# Editing an antibody against a fungal Ecp2-like protein

A tryptophan near the N-terminus marks our site on the Ecp2 effector protein-like domain-containing protein of Colletotrichum higginsianum. The binder is an antibody Fv, with heavy (HC) and light (LC) chains each numbered sequentially. All structures and binding outcomes here are computer predictions, not measurements.

Target: MEPLWFPDGRAKDECGSSSFIKDTGPNAPTTGRCRVLMEWAKANNGFFKTYNHHHANGRATWLLKTHPSGKNACAFWIKHDATIGYIGNTDVADLIRDSLKRFEMNFSGAWRVRARGETTCNGYAPGRHKASFTWWVDNE

Starting Fv: VH: EVQLQESGAELVRPGTSVKMSCKAAGYTFASRLTGWVKQRPGHGLEWIGDILPAYSDTNYNEKFKGKATLTADTSSSTAYMQLSSLTSEDSALYYCARAFSLFQHFYDYWGQGTLVTVSA VL: DIVMTQSPASLSASVGETVTITCRASENINKYLTWYQQKQGKSPQLLVYNAANLFEGVPSRFSGSGSGTQFSLKINSLQPEDFGSYYCQHVRGELLTFGTGTKLEIK

Backbone model:
């Protein structure tokens, strides 16, 4: 299922500070593929409107991914605990950039990265307008 | 083949309500935005709102909040718009349209329009 | 709210002429502008998206350009089927806005 994206004339920043946890290994996506996603997010102003993980049968969903699929393919994944969560283009770009900067490693001549973290973003649920996101830079 | 079939013309009295339909075929109705557009002579096209049927998630132009109510029935692949408290300003042609994708919200397929005439 | 103003509001031209119509946004909308054609008595049809990308099946005599607040639709060598109304559209966040419209009539 394709993610719901809304373009805007202005860059969108919906989230606060994030934690970062390294998970880079020999089967992680290549940094080149992940950089494609980062560059898309930098070049395309707007935000993703996302529904909580209960609508995804408790699973994370991808917001951006490279083609073709496979070991080297990179995707940006999320889940959150609100009814609706918003994550902006600058949030996605910054999370991928910082994952690359902090956690890239070389495995047999291929640079790879895998990461996850948690951040609080704008959203909607009964009694609040924030969403607690978990995000990943991971294979597709 | 993608098709959007709107319900027939309506002749109605002021102060009443009308509910029109837009039946979709040839695509996954539940996972695409369906938009509604008003056209009066001399006023061009006006966006009313849209709905994502899978989540019953609606967005409205502020001008039409309280006037229009958007719903959908995923089992019949049909979108609905109800207009309430009708006045002569509501006499118009009303289109439904499909957004191209969840990433790009321009309308690539349009219904034929439902003509609403509000007459005393 | 973003206001989308088209000019001219109406235009007369002959078959074979080249015409340009414009759309002005009240704020910077980057490249996120769409053009539609509506022939008399028909539903609107998509022509151009993201300012300059021709939709599948649209003749190459149509071209779109612009970014920011100023956008144009150019029609080279008008054909009889090109007469009708033209609308621009922008999406900002979860809201859509149509332009004021341009009616293109045969001279």
């Amino acid at each position: 299922m394709e993610p719901l994206w809304f373009p805007d004339g202005r860059a969108k920043d919906e989230c606060g500070s994030s934690s970062f946890i390294k998970d880079t290994g020999p089967n992680a996506p290549t940094t080149g593929r992940c950089r494609v996603l980062m560059e898309w997010a930098k070049a395309n102003n707007g935000f993703f409107k996302t529904y909580n993980h209960h609508h995804a049968n408790g699973r994370a969903t991808w917001l951006l991914k490279t083609h073709p699929s496979g070991k080297n393919a990179c995707a940006f994944w999320i889940k959150h605990d609100a009814t609706i969560g918003y994550i902006g283009n600058t949030d996605v770009a910054d999370l991928i950039r910082d994952s690359l900067k902090r956690f890239e490693m070389n495995f047999s001549g291929a640079w790879r990265v895998r990461a996850r973290g948690e951040t609080t973003c704008n959203g909607y649920a009964p009694g609040r307008h924030k969403a607690s996101f978990t995000w990943w830079v991971d294979n597709e | 083949e993608v098709q959007l079939q709107e319900s027939g013309a309506e002749l109605v009295r002021p102060g009443t309500s009308v509910k029109m339909s837009c039946k979709a075929a040839g695509y996954t109705f539940a996972s695409r935005l369906t938009g509604w557009v008003k056209q009066r002579p001399g006023h061009g096209l006006e966006w009313i709102g849209d709905i994502l049927p899978a989540y019953s998630d609606t967005n409205y132009n502020e001008k039409f909040k309280g006037k229009a109510t958007l719903t959908a029935d995923t089992s019949s692949s049909t979108a609905y718009m109800q207009l309430s408290s009708l006045t002569s300003e509501d006499s118009a042609l009303y289109y439904c349209a499909r957004a191209f994708s969840l990433f790009q919200h321009f309308y690539d397929y349009w219904g034929q329009g439902t003509l609403v005439t509000v007459s005393a | 709210d973003i206001v989308m103003t088209q000019s001219p509001a109406s235009l007369s031209a002959s078959v074979g002429e080249t015409v340009t119509i414009t759309c002005r946004a009240s704020e910077n909308i980057n490249k996120y502008l769409t053009w539609y054609q509506q022939k008399q008595g028909k539903s609107p049809q998509l022509l151009v998206y993201n300012a300059a990308n021709l939709f599948e099946g649209v003749p190459s005599r149509f071209s779109g350009s612009g970014s920011g607040t100023q956008f144009s639709l150019k029609i080279n060598s008008l054909q009889p089927e090109d007469f009708g109304s033209y609308y621009c559209q922008h999406v900002r966040g979860e809201l859509l806005t149509f332009g004021t419209g341009t009616k293109l009539e045969i001279k």

Each mutant is made from the baseline, the best design so far, and compared with it.

## HC L52I and N59Y

Do these edits cost us any predicted binding? Yes, a great deal. HC Leu52 rests against target Tyr51, while HC Asn59 grazes target Lys49. Earlier branching or a bulky ring might crowd this patch, but the mutant has no reliable pose to inspect.

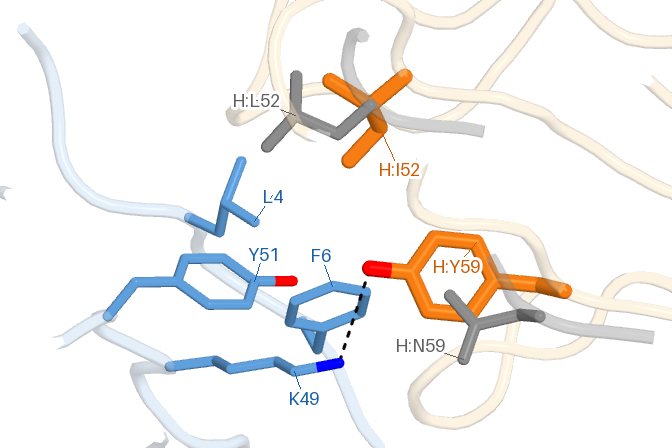
HC L52I and N59Y near target Lys49 and Tyr51, with old side chains gray, new ones orange and target residues blue. Each close-up shows one of several predicted models, with close polar atoms joined by dashes; the discussion ignores those that don't recur across predictions.

## HC L102S and LC R92N

Is predicted binding better after these edits, or not? Better, so both carry forward. HC Ser102 keeps leucine's contacts with target Leu4 and the Trp5 backbone, adding hydrogen bonds to Glu2 and the Pro3 backbone. LC Asn92 removes a positive charge near target Arg10, meets Asp8 and bonds to the Gly9 backbone. Either edit could be responsible.

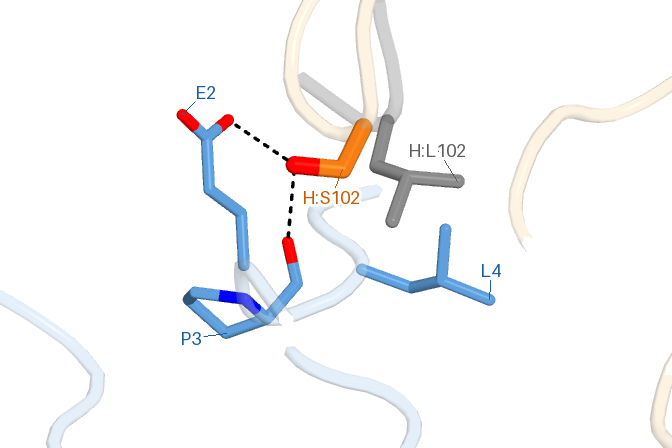
HC L102S beside target Glu2, Pro3 and Leu4.

## HC D57F and LC E94P

Which is predicted to bind more tightly, this mutant or the baseline? The baseline, by far. HC Asp57 and LC Glu94 both form salt bridges with target Lys49, and Asp57 hydrogen-bonds to target Tyr51. Neither replacement can do this, and proline may distort its loop, though no dependable pose emerges.

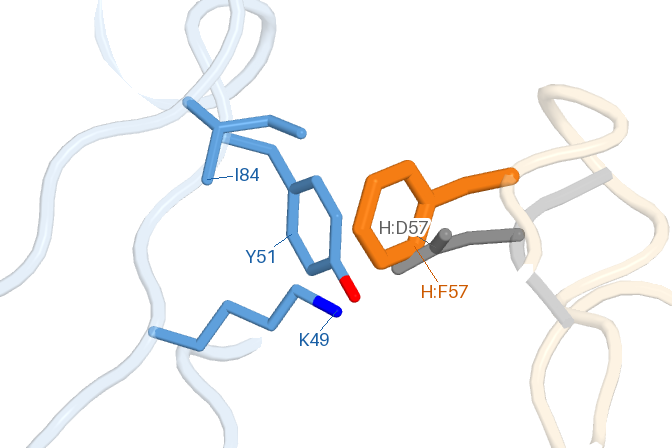
HC D57F near target Lys49, Tyr51 and Ile84.

## HC S31D and LC N28L

Is there a predicted price for this pair? No, binding improves, and both edits stay. HC Asp31 touches target Met1 less than serine does, LC Leu28 gives up a glancing contact with target Gly9, and LC Tyr32 and Gly93 lose contacts with target Asp8. These changes do not explain the gain.

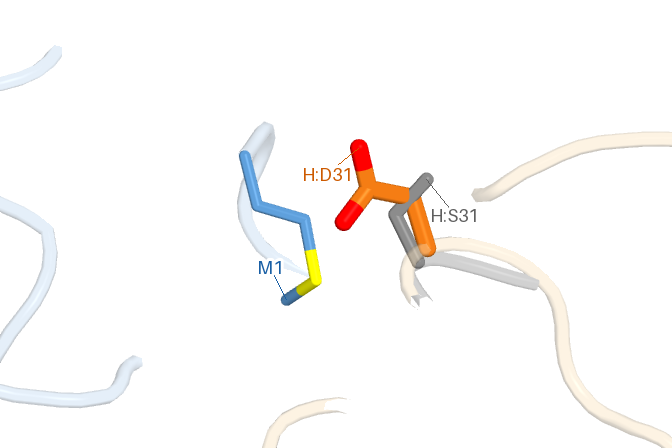
HC S31D beside target Met1.

## HC A99H and LC E94L

Does modelled binding improve here? Yes, and this becomes the baseline. LC Leu94 gives up the salt bridge to target Lys49 but still lies against Phe6 and Phe47. HC Asn59 now bonds to that lysine, HC Leu33 reaches target Phe6, and LC Tyr32 reaches target Trp5, although hydrogen bonds to target Glu2 and Asn44 disappear. HC position 99 makes no lasting contact either way, so any contribution is probably indirect.

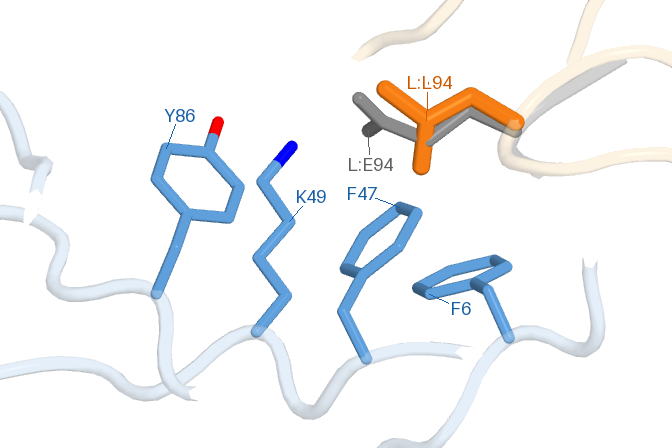
LC E94L near target Phe6, Phe47 and Lys49.

## HC D31E and LC L94I

Set against the baseline, is this mutant the tighter predicted binder? They look equivalent, so the baseline stands. HC Glu31 meets target Met1, as aspartate does in the current model. LC Ile94 keeps target Phe6 but loses Phe47, suggesting some latitude in shape.

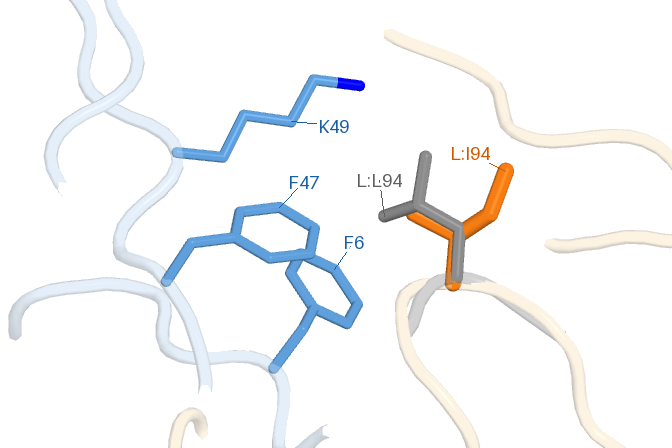
LC L94I near target Phe6 and Phe47.

## HC H105G and LC N30T

Do we sacrifice predicted binding with these edits? Yes, heavily. HC Gly105 loses histidine's hydrogen bond to the target Trp5 backbone and its packing against Phe6. Nearby, HC Phe103 lets go of target Pro3, Trp40 and Phe48. LC Thr30 sits closer against target Asp8 and Gly9 than asparagine does, so a loosened CDR-H3 loop is the likelier cause.

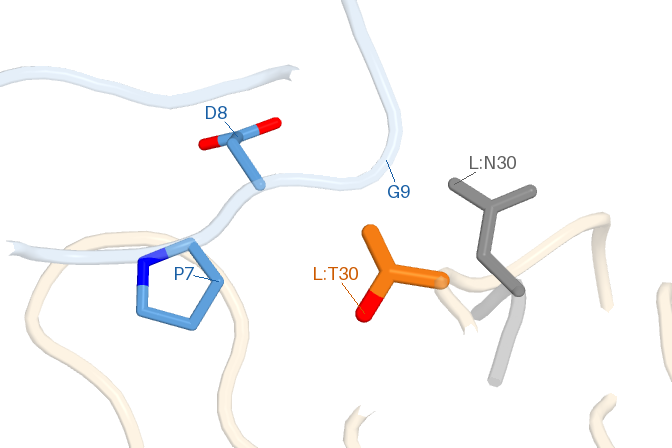
LC N30T beside target Asp8 and Gly9.

## LC Y32H and N92I

Is computed binding better after these edits? It is essentially unchanged, and neither is kept. The smaller ring of LC His32 retains target Pro7 but loses Trp5. LC Ile92 cannot make asparagine's hydrogen bond to target Gly9 and only brushes Pro7 and Asp8. The lost contacts appear dispensable.

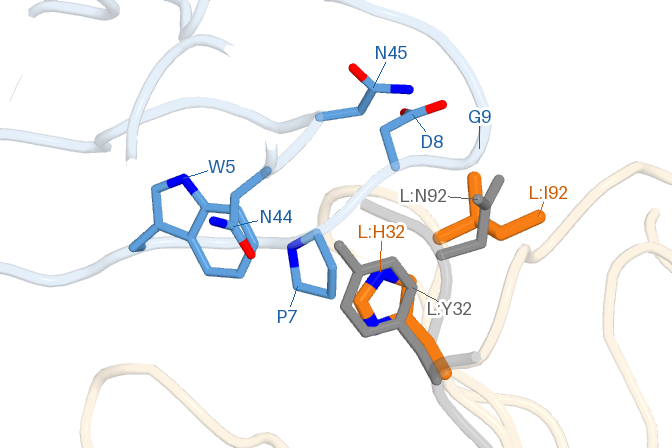
LC Y32H and N92I near target Trp5, Pro7, Asp8 and Gly9.

## LC N92R and L94E

Does this mutant or the baseline bind more tightly in the model? Neither, so the baseline remains. Both edits restore starting residues. LC Arg92 meets target Asp8 without the Gly9 bond. LC Glu94 regains its salt bridge to target Lys49 while HC Asn59 loses its bond there, perhaps an even trade. The earlier gains may therefore owe more to HC L102S and A99H, though neither is isolated.

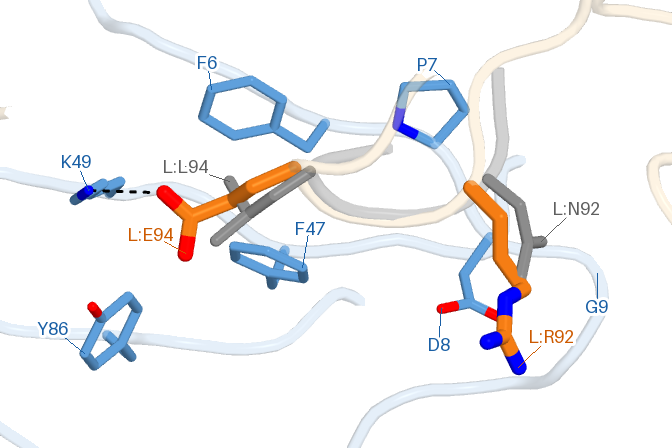
LC N92R and L94E near target Asp8, Gly9, Phe47 and Lys49.

## HC Y55S and H105I

Does this pair cost any expected binding? Yes, the loss is large. In the baseline, HC Tyr55 spans target Met1, Tyr51, His53 and His54, hydrogen-bonding to the last. Serine lacks that reach, and isoleucine lacks the polar ring with which HC His105 bonds to target Trp5. Without a trustworthy pose, we cannot apportion the loss.

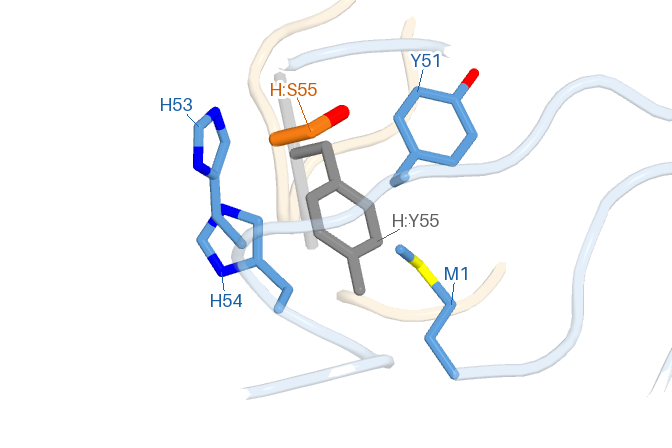
HC Y55S near target Met1, Tyr51, His53 and His54.

## HC S102N and LC L94E

Is binding predicted to improve with these edits? No, it holds level, and the baseline stays. HC Asn102 bonds to the backbone of target Glu2 instead of Pro3, keeping the Leu4 and Trp5 contacts. Either small polar residue seems to suit this exposed backbone. LC Glu94 again replaces HC Asn59 as the partner of target Lys49.

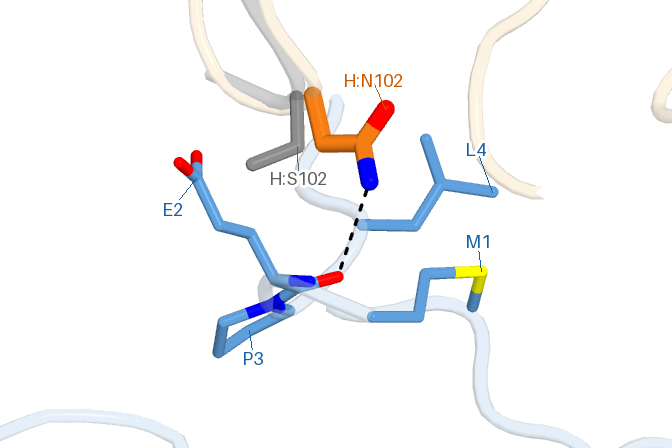
HC S102N beside target Glu2, Pro3 and Leu4.

## HC Y55N and D57K

Which has the stronger computed binding, mutant or baseline? The baseline, by a wide margin. HC Asn55 reaches only target His53, giving up tyrosine's broad coverage. HC Lys57 still touches target Tyr51, but loses the hydrogen bond to it and the salt bridge to Lys49, which it may now repel. New contacts elsewhere with target Met1 and Glu2 come alongside losses at Phe6 and Trp5.

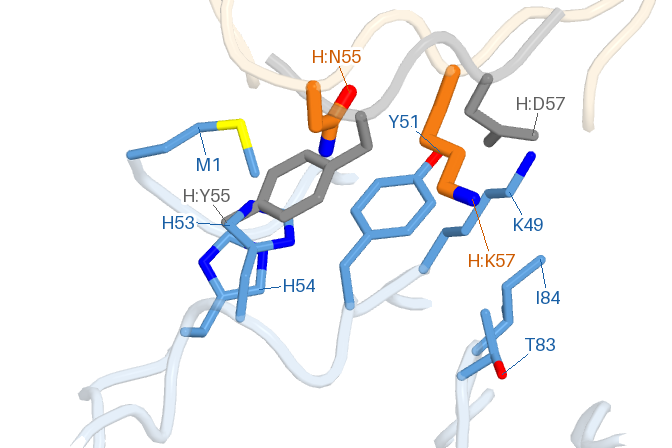
HC Y55N and D57K near target Lys49, Tyr51 and His53.

## LC V91N and L94Q

Is any predicted binding lost here? No, it strengthens, and both edits are adopted. LC Gln94 keeps leucine's packing against target Phe6 and Phe47 and adds a hydrogen bond to Lys49. LC Asn91 has less contact with target Pro7 than valine does, and LC Tyr32 loses target Trp5. Glutamine's fit could help, but glutamate reaches the same residues without a gain, so Asn91 may matter too.

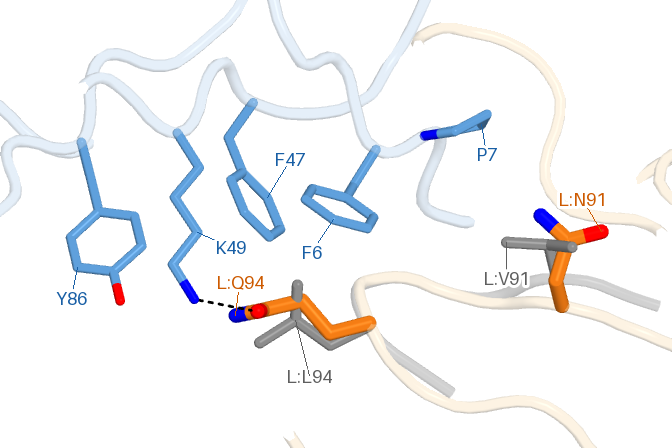
LC V91N and L94Q near target Phe6, Pro7, Phe47 and Lys49.

## LC G93F and Q94W

Is modelled binding better after these edits, or not? It is much worse. LC Phe93 keeps glycine's backbone bond to target Pro7 and adds contact with Asp8. LC Trp94 still meets target Phe6 and Phe47 but loses Lys49. Leucine also lacks that lysine bond, so crowding or strain from the adjacent rings seems a likelier explanation.

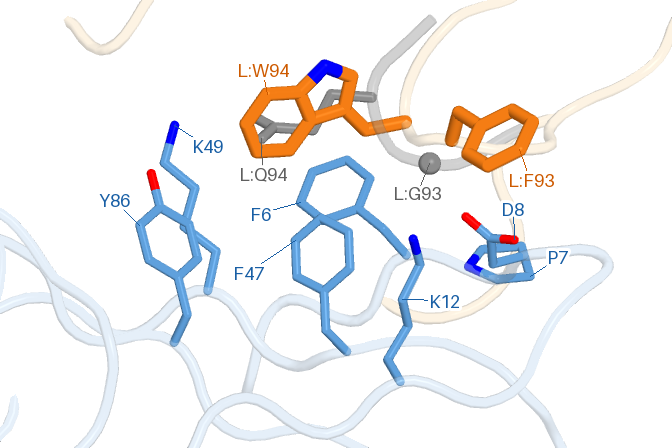
LC G93F and Q94W near target Phe6, Pro7, Asp8 and Phe47.

## HC N59S and F103I

Compare this mutant with the baseline: which is expected to bind more tightly? The baseline, by a long way. HC Phe103 nestles among target Pro3, Trp5, Trp40 and Phe48, whereas isoleucine reaches only Trp5. HC Asn59 has no stable contact in this baseline, and serine merely skims target Lys49, so the missing ring is the probable cause.

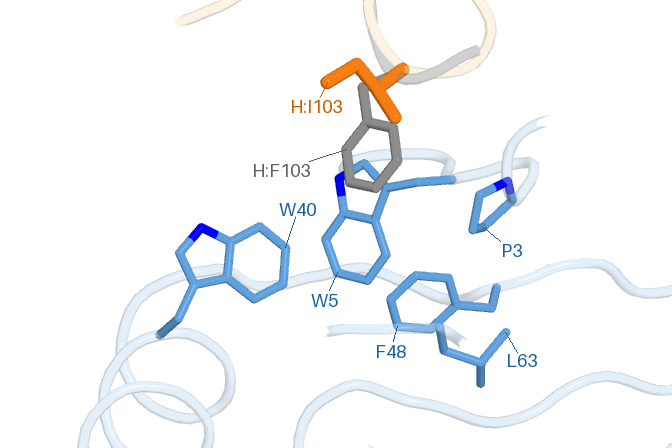
HC F103I near target Pro3, Trp5, Trp40 and Phe48.

## What this target wants

The best design carries HC S31D, A99H and L102S with LC N28L, V91N, R92N and E94Q. It has a confidently modelled interface and far better predicted binding than the start.

Final Fv: VH: EVQLQESGAELVRPGTSVKMSCKAAGYTFADRLTGWVKQRPGHGLEWIGDILPAYSDTNYNEKFKGKATLTADTSSSTAYMQLSSLTSEDSALYYCARHFSSFQHFYDYWGQGTLVTVSA VL: DIVMTQSPASLSASVGETVTITCRASELINKYLTWYQQKQGKSPQLLVYNAANLFEGVPSRFSGSGSGTQFSLKINSLQPEDFGSYYCQHNNGQLLTFGTGTKLEIK

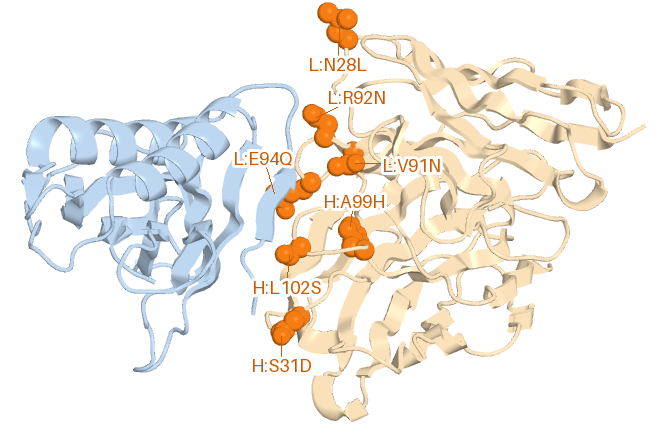
The final complex, with the target pale blue, the binder pale orange and changed side chains as orange spheres.

Because every mutant pairs edits, lessons about single positions are inferences. The predictions favor a CDR-H3 that follows the target's N-terminal strand, with a small polar residue at HC 102, phenylalanine at HC 103 against target Trp5, Trp40 and Phe48, and histidine at HC 105 bonding to the Trp5 backbone. Around target Tyr51, they favor keeping HC Leu52, the broad ring of HC Tyr55, and HC Asp57 opposite target Lys49.

On LC, they favor glycine at 93 beside target Pro7 and a medium-sized side chain at 94 against target Phe6, ideally glutamine paired with LC Asn91. LC 32 and 92 look more forgiving. They disfavor shrinking HC 55, 103 or 105, removing the acid at HC 57, and placing proline at LC 94 or large rings at LC 93 and 94.